# Side-chain substitutions in an antibody against a DUF1797 protein

The antibody covered a surface made largely of strands, together with an adjoining loop, on a DUF1797 domain-containing protein from Planococcaceae. This surface mixed aliphatic and charged side chains and offered exposed backbone for hydrogen bonding. All structures and binding effects described here were computed, and none was measured.

Target sequence: MKINHISDLLSTICQYNNVRITQTFTFENKDLIIARCVPNTTVLELTFLETSVVERYNTIEEAAVVIDLQLNQSKVI

Starting antibody Fv: VH: QVQLVQSGAEVKKPGSSVKVSCKASGGSFRNSAISWVRQAPGQGLEWMGGILLIVIYTNYAQKFQGRVTITADESTSTAYMELSSLRSEDTAVYYCARLPQVSKGNVLTPNYEDLIWGQGTTVTVSS VL: QSALTQPASVSASPGQSITISCTGTSSDIGGYKYVSWYQQHPGKAPKLLIFDVNKRPSGVSHRFSGSKSGNTASLTISGLQAEDEADYYCASYISAIDAVFGTGTKVTVL

In silico complex, binder last:
């Protein structure tokens, strides 16, 4: 998944942030990250399923970079 | 003081289903994981599945996949475990356990120190 | 996921020390996964004794200590007392919603 596609998905869930919509990011049938937009904000809340840690990012761009790095770490050859 | 209170004992026939509730009081319900663990008479603890409430994400042990459903109702701070197609070997005490997530700045991290258990619910499956 | 292996029973006299082993694999105990220990008296829910391999919750006696080496975690009870007679379970948390328990050890105080 390309970083601009990640950013587009995050923009979409933030447009609908008054509804409990999440986006799951998966690699090779393994769920890695679940993204949610904090209601009435542009803050992205990422849940890292391997650790069950939740972290907030102030912008879509910051969150997208983090997601892209996680997906690419799973692809590194 | 955080507490977990489970629903009362049940007697069920083989082939039926049971739904056990686990009501949390105190603390943030949403910022937690709820696990379900059972213990057959004279046997050890067996992990069945869990739910991460902040994103309503469930995971089930392979042995129970397809028979167990874990849900939650945030408005009542209650988690549920439903086990279908009951057999006599499902006779056990069923526990819920709550693992809180605690915030530090912009990060919410599981706090294993504060894990608590419900009192248990006895389910008896007999013909 | 197979249960973690514990000895079925351990016995000692009051005041002695005992150690309970908990053996798993590189996918659980041997990895970077959290290890916990629980005490369970008859008819009671389990009680957390040790979290994160070797840390005690507030209110748990310093007589309980934990360690890990390779694929084996250990619980040590020093200065054994009558109230320590219980079942003891290890657990490995792969994540907050993915765990495996040990087979359990009955501790008898002679």
């Amino acid at each position: 998944m390309k970083i601009n596609h990640i950013s587009d998905l995050l923009s979409t869930i933030c447009q609908y942030n008054n509804v409990r919509i999440t986006q799951t990011f998966t690699f090779e049938n393994k769920d890695l990250i679940i993204a949610r937009c904090v209601p009435n904000t542009t803050v992205l809340e990422l849940t890292f399923l391997e650790t069950s840690v939740v972290e907030r990012y102030n912008t879509i761009e910051e969150a997208a970079v983090v997601i892209d790095l996680q997906l690419n770490q799973s692809k590194v050859i | 003081q955080v507490q977990l209170v489970q629903s009362g004992a049940e007697v069920k026939k083989p082939g039926s289903s049971v739904k056990v509730s686990c009501k949390a009081s105190g603390g943030s319900f949403r910022n937690s994981a709820i696990s379900w663990v059972r213990q057959a008479p004279g046997q050890g603890l067996e992990w069945m599945g869990g739910i991460l409430l902040i994103v309503i994400y469930t995971n089930y042990a392979q042995k129970f996949q397809g028979r167990v459903t874990i849900t939650a109702d945030e408005s009542t701070s209650t988690a549920y475990m439903e086990l279908s197609s009951l057999r006599s070997e499902d006779t056990a005490v069923y526990y819920c356990a709550r693992l809180p997530q605690v915030s530090k700045g912009n990060v919410l991290t599981p706090n294993y120190e504060d894990l608590i258990w419900g009192q248990g619910t006895t389910v008896t499956v007999s013909s | 996921q197979s249960a973690l292996t514990q000895p079925a029973s351990v016995s000692a006299s009051p005041g002695q020390s005992i150690t309970i082993s908990c053996t798993g694999t590189s996918s659980d105990i041997g990895g970077y996964k959290y290890v916990s220990w629980y005490q369970q008296h008859p008819g009671k829910a389990p009680k957390l004794l040790i979290f994160d391999v070797n840390k005690r919750p507030s209110g748990v006696s310093h007589r309980f200590s934990g360690s890990k080496s390779g694929n084996t975690a250990s619980l040590t009870i020093s200065g054994l007392q009558a109230e320590d007679e219980a079942d003891y379970y290890c657990a490995s948390y792969i994540s907050a919603i993915d765990a495996v328990f040990g087979t359990g050890t009955k501790v008898t105080v002679l």

Residues are numbered sequentially along each chain, without an antibody numbering scheme. Initially, heavy-chain CDR-H3 ran along target S52 to R56, CDR-H2 covered target D31, I34, T47 and L49, and light-chain CDR-L3 lay beside target L49 to S52. Each mutant was made from, and compared with, the best design up to that point, termed the working design.

## Light-chain I94T/S95N

Light-chain I94 grazed target E50, and S95 lightly touched target L49, E50 and S52. Compared with the starting design, I94T/S95N produced tighter predicted binding, and this mutant became the working design. T94 remained peripheral, whereas N95 hydrogen-bonded to the backbone of target L49 and E50 and lay against E50 and T51. The longer amide probably reached groups that serine could not, although neither substitution was tested alone.

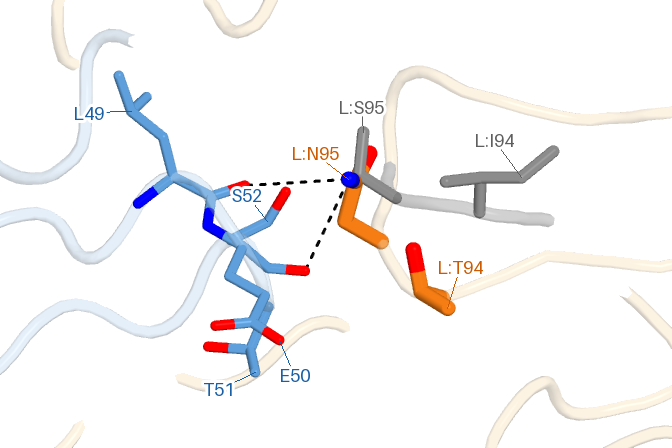
Light-chain I94T/S95N beside target L49, E50, T51 and S52, with old side chains in gray, new ones in orange and target residues in blue. These views use one predicted model apiece and draw its polar contacts as dashes; only those that persist from model to model count as bonds in the text.

## Heavy-chain I54V with light-chain A96I

Heavy-chain I54 brushed target E45, T47 and V54, while the light-chain A96 backbone hydrogen-bonded to target S52. According to the model, I54V with A96I likely diminished binding greatly. The new valine rested on target V54, but light-chain I96 lost the hydrogen bond, and light-chain N95 no longer nestled against target E50 and T51. The bulkier isoleucine may have displaced CDR-L3.

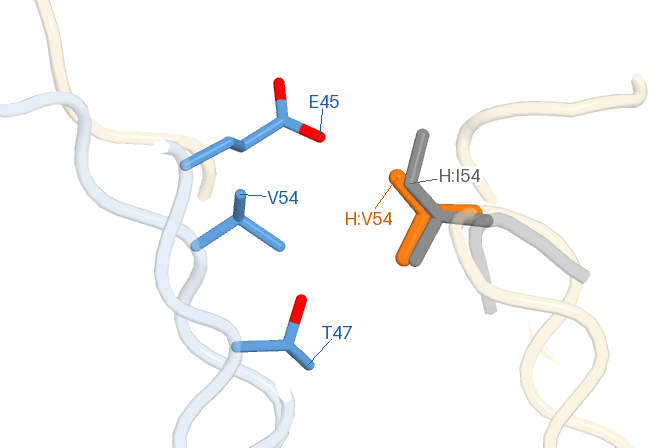
Heavy-chain I54V with target E45, T47 and V54.

## Heavy-chain Y57R/Y112T

Heavy-chain Y57 lay across target D31, I34 and L49 and hydrogen-bonded to D31, while Y112 skimmed target T51. The predicted effect of Y57R/Y112T was a much looser hold on the target. R57 formed a salt bridge with target D31 and still met I34 and L49, but T112 made no lasting contact. The new charge pair apparently could not compensate for removing two aromatic rings.

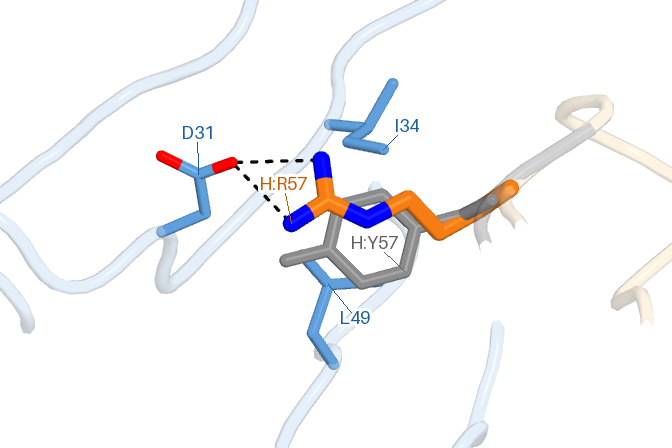
Heavy-chain Y57R with target D31, I34 and L49.

## Heavy-chain T109Y

Heavy-chain T109 made only glancing contact with target V53. In the T109Y mutant, the modelled association was weaker than in the working design. The tyrosine settled more fully against target V53, so the contacts did not explain the loss.

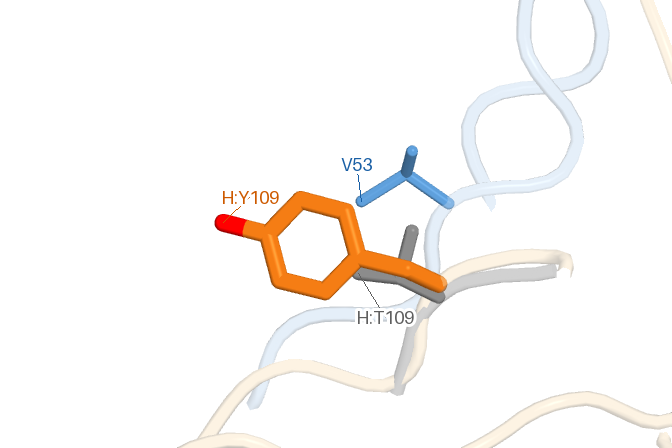
Heavy-chain T109Y beside target V53.

## Heavy-chain Y57R/L108F

Heavy-chain Y57 covered target D31, I34 and L49, and L108 both rested on target V54 and paired with it backbone to backbone. Relative to the working design, Y57R/L108F gave far looser predicted binding. The antibody shifted, and R57 formed a salt bridge with target D31 and touched L49 but left I34. F108 kept the backbone bond, although its ring lay on target R56 instead of V54. Both positions thus gave up hydrophobic contacts, a plausible cause of the loss.

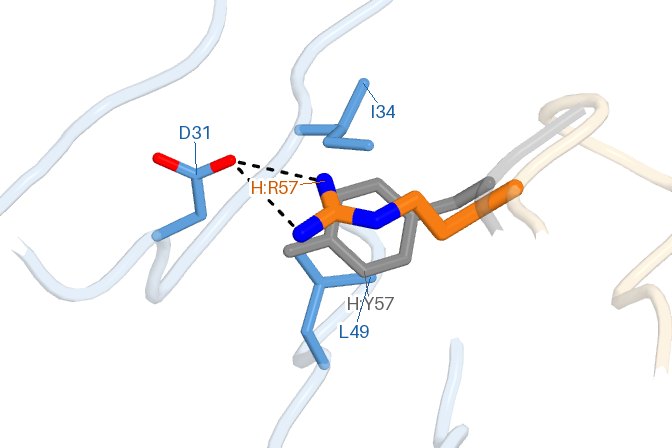
Heavy-chain Y57R near target D31, I34 and L49.

## Heavy-chain L52G with light-chain T94S

Heavy-chain L52 sat against target S52, and light-chain T94 lay at the fringe of target E50 and T51. The model indicated that L52G with T94S likely weakened binding severely. It could not place the mutant reliably, so new contacts could not be assigned. Glycine removes the side chain and adds flexibility, which may have unsettled CDR-H2, though the serine could also have contributed.

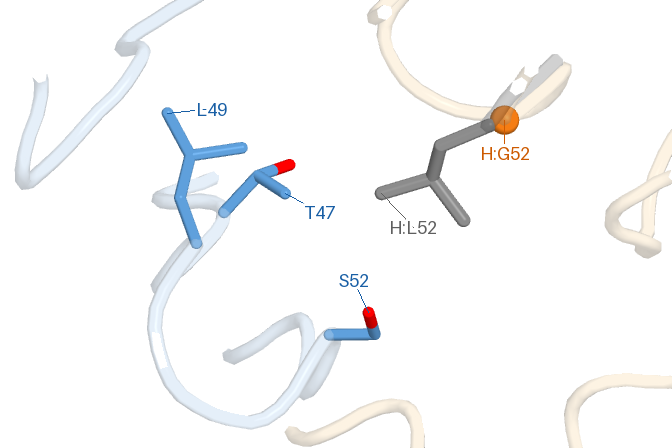
Heavy-chain L52G, overlaid on the earlier design's pose, with target T47, L49 and S52.

## Heavy-chain L108I/Y112D

Heavy-chain L108 held target V54 through both backbone and side chain, whereas Y112 only grazed target T51. With L108I/Y112D, the computed hold on the target became much looser. I108 preserved both interactions, D112 had no persistent partner, and heavy-chain T109 replaced P110 against target V53. Either β-branching at 108 or loss of the ring at 112 might have reshaped CDR-H3.

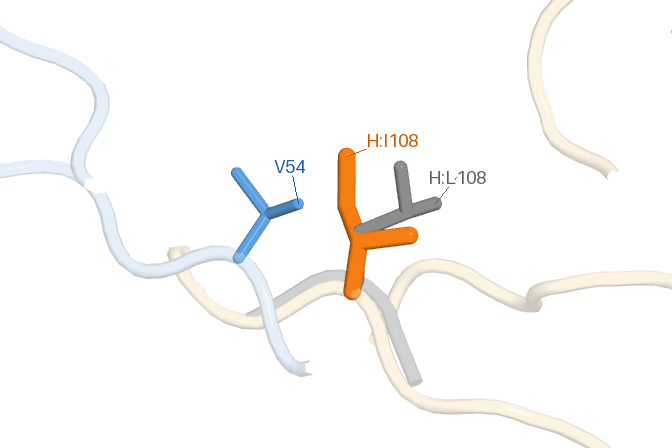
Heavy-chain L108I against target V54.

## Heavy-chain Y57E with light-chain N95T

Heavy-chain Y57 contacted target D31, I34 and L49, and light-chain N95 hydrogen-bonded to the backbone of target L49 and E50. In the mutant combining Y57E and N95T, predicted binding was far weaker than in the working design. No dependable arrangement of the complex emerged. Glutamate may have repelled target D31, and threonine may have been too short to replace the amide, but these effects could not be separated.

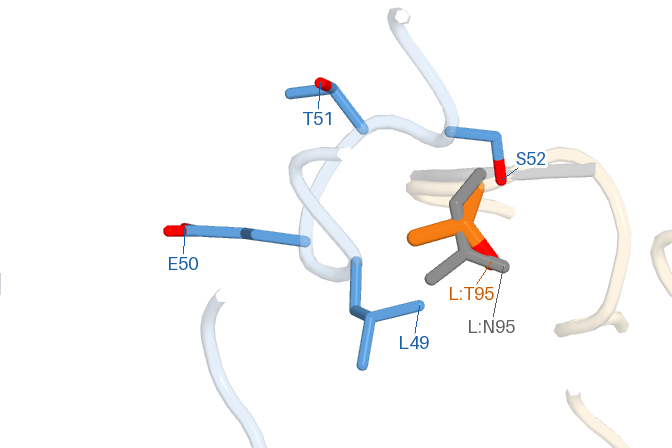
Light-chain N95T, superimposed on the earlier design's pose, with target L49, E50, T51 and S52.

## Heavy-chain Y112V

Heavy-chain Y112 had just a slight contact with target T51. Compared with the working design, Y112V produced looser predicted binding. Valine did not durably engage the target. Since so little direct contact was lost, the tyrosine may have served to support CDR-H3, consistent with the losses in the mutants containing Y112T and Y112D.

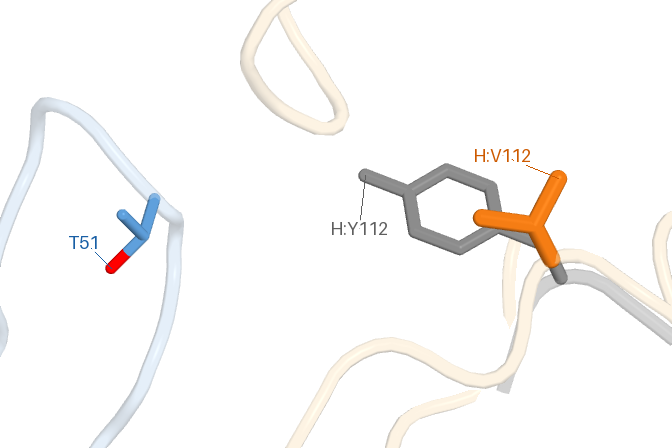
Heavy-chain Y112V near target T51.

## Heavy-chain R30E/Y57V

Heavy-chain R30 lay close to the similarly charged target R36, while Y57 spanned target D31, I34 and L49. By the model's estimate, R30E/Y57V likely reduced binding sharply. E30 found no stable partner, and V57 lost target D31 and scarcely reached I34 and L49. Heavy-chain T109 also replaced P110 at target V53, and light-chain N95 eased away from target E50. Uncovering the patch beneath the tyrosine probably outweighed any relief of repulsion.

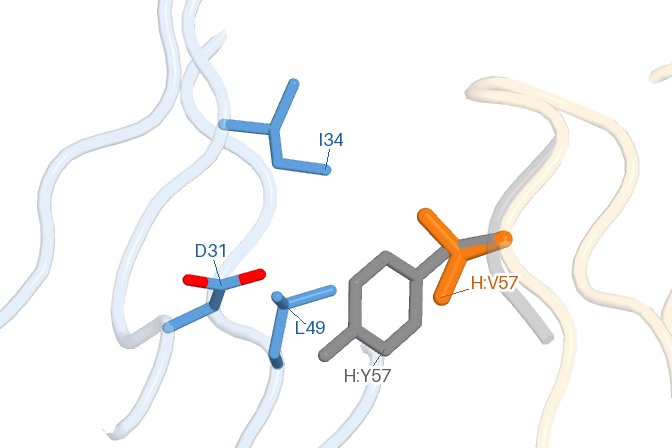
Heavy-chain Y57V with target D31, I34 and L49.

## Heavy-chain R30L

Heavy-chain R30, still beside target R36, was next replaced by leucine alone. The predicted effect was a tighter hold, and R30L joined light-chain I94T/S95N in the working design. L30 only brushed target R20, and light-chain N95 lost its hydrogen bond to target L49 and its close fit against E50. The gain therefore probably came from removing a positive charge near the target's arginines.

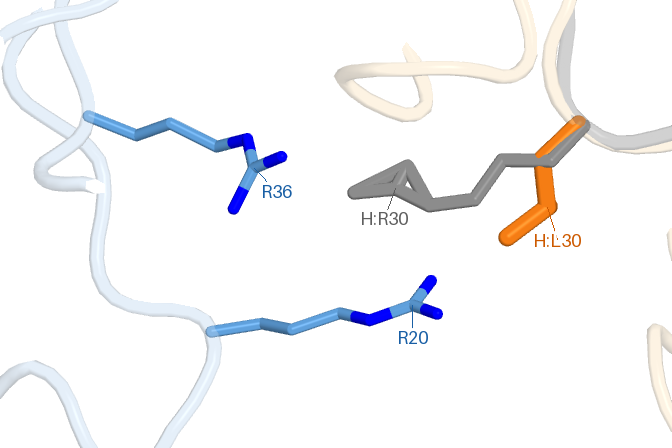
Heavy-chain R30L near target R20 and R36.

## Heavy-chain T109Y with light-chain D98T

Heavy-chain T109 skimmed target V53, and light-chain D98 had no regular contact with the target. With T109Y and D98T, modelled binding was much weaker than in the new working design. Y109 leaned on target V53, and T98 remained unengaged. Elsewhere, heavy-chain L52 left target S52, and light-chain Y32 and T94 lost the hydrogen bonds they made to target E50 in the working design. The loss exceeded that for T109Y alone in the earlier background, hinting at an indirect structural role for D98.

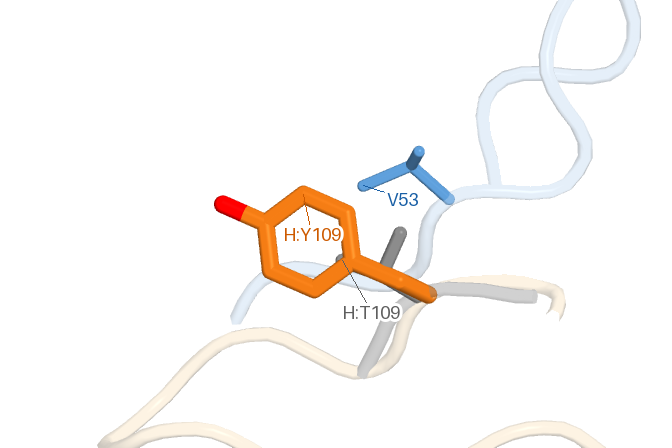
Heavy-chain T109Y with target V53.

## Heavy-chain T109Y/L115I

Heavy-chain T109 lightly touched target V53, while L115 made no sustained contact with the target. Against the working design, T109Y/L115I gave looser predicted binding. Y109 merely grazed target V53, and I115 stayed unengaged. Light-chain N95 regained its bond to the target L49 backbone as T94 lost its bond to the E50 backbone. Every mutant containing T109Y had fared worse, suggesting that the ring suited this loop poorly, however closely it met the target.

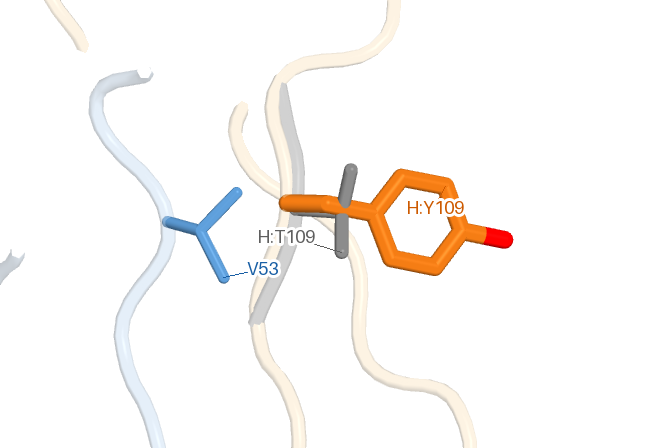
Heavy-chain T109Y next to target V53.

## Heavy-chain L30M with light-chain Y32N

Heavy-chain L30 brushed target R20, and light-chain Y32 lay against target E50 and hydrogen-bonded to it. The calculations suggested that L30M with Y32N likely diminished binding. M30 behaved much like leucine, but N32 lost touch with the target. Light-chain T94 also released the target E50 backbone, while N95 recovered its bond to L49. Reduced engagement of E50 by the shorter asparagine was the likelier cause, although it was not isolated.

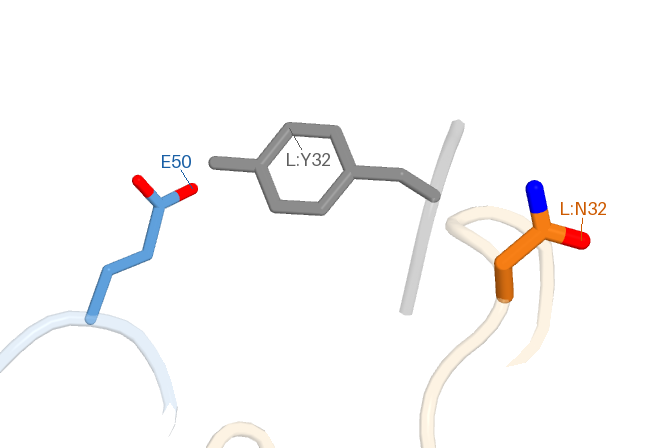
Light-chain Y32N beside target E50.

## Heavy-chain Y57R

Heavy-chain Y57 still covered target D31, I34 and L49, though now without its hydrogen bond. Y57R alone loosened the predicted hold considerably. Arginine touched the same residues and added a salt bridge to target D31. However, light-chain Y32 and T94 lost their hydrogen bonds to target E50, while N95 regained its bond to L49. A flexible, charged side chain probably covered this partly hydrophobic patch less well than a rigid ring, in keeping with the large losses in every mutant lacking Y57.

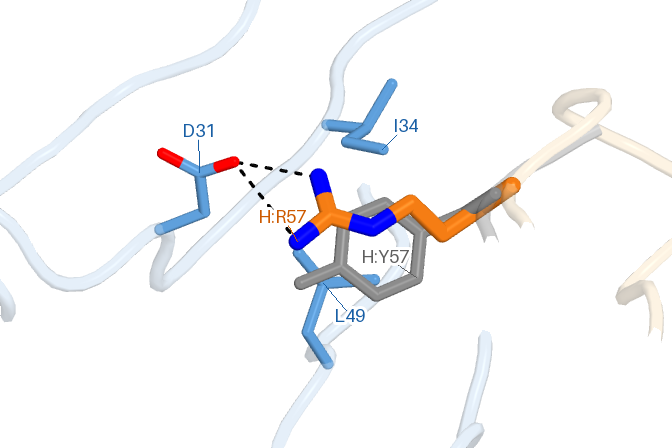
Heavy-chain Y57R over target D31, I34 and L49.

## Heavy-chain N106I

Heavy-chain N106 rested against target R56 and shared a backbone-to-backbone hydrogen bond with it. In the N106I mutant, the computed association was weaker than in the working design. The backbone bond survived, but the close fit against R56 did not. A polar amide was probably a better neighbour for the arginine than a branched hydrocarbon.

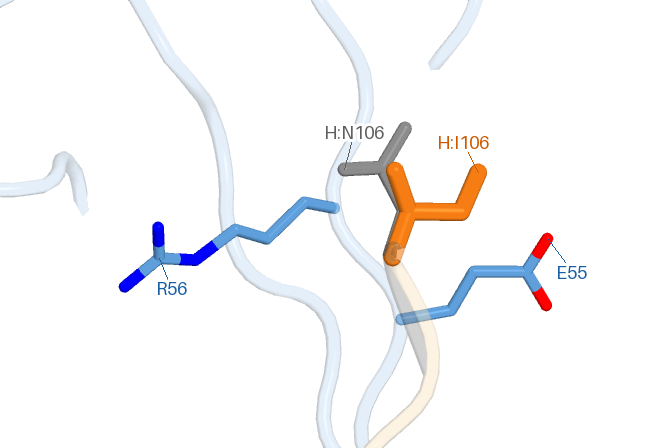
Heavy-chain N106I with target E55 and R56.

## The resulting design and the target's preferences

The best design overall combined heavy-chain R30L with light-chain I94T/S95N. Its predicted binding was far stronger than that of the starting antibody, and its interface was modelled with confidence.

Final sequence: VH: QVQLVQSGAEVKKPGSSVKVSCKASGGSFLNSAISWVRQAPGQGLEWMGGILLIVIYTNYAQKFQGRVTITADESTSTAYMELSSLRSEDTAVYYCARLPQVSKGNVLTPNYEDLIWGQGTTVTVSS VL: QSALTQPASVSASPGQSITISCTGTSSDIGGYKYVSWYQQHPGKAPKLLIFDVNKRPSGVSHRFSGSKSGNTASLTISGLQAEDEADYYCASYTNAIDAVFGTGTKVTVL

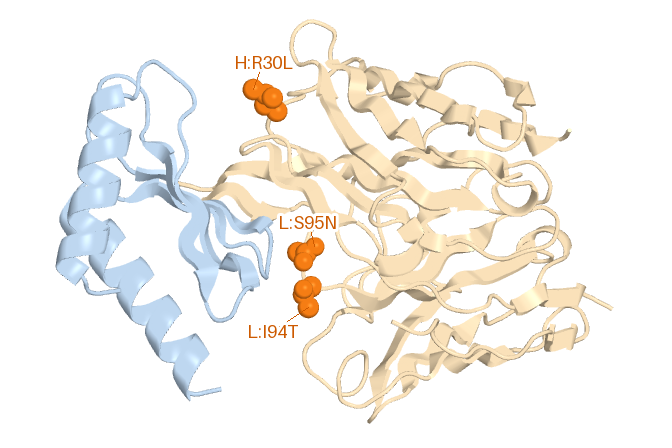
The final complex, with the target in pale blue, the antibody in pale orange and side chains that differ from the start as orange spheres.

The predictions favored an intact CDR-H3 along the target strand. Heavy-chain Q101, N106 and L108 hydrogen-bonded to the backbone of target S52, R56 and V54, respectively, with V107 against target E55 and P110 against S52 and V53. Asparagine was preferred at 106, threonine at 109 and tyrosine at 112. In CDR-H2, the predictions favored tyrosine at 57 over target D31, I34 and L49, accompanied by the aliphatic L52 and V55. Near the target's arginines, they favored a neutral leucine at heavy-chain 30, while framework E74 retained an untested salt bridge to target R20.

Around target E50 to S52, the favored light chain offered hydrogen-bonding side chains at Y32, T94 and N95 and a small residue at A96, although the evidence came from paired substitutions. The predictions argued against positive charge at heavy-chain 30, added bulk at 109, a branched hydrophobe at 106 and loss of the tyrosine at 57 or 112, even where a replacement gained a salt bridge or closer contact.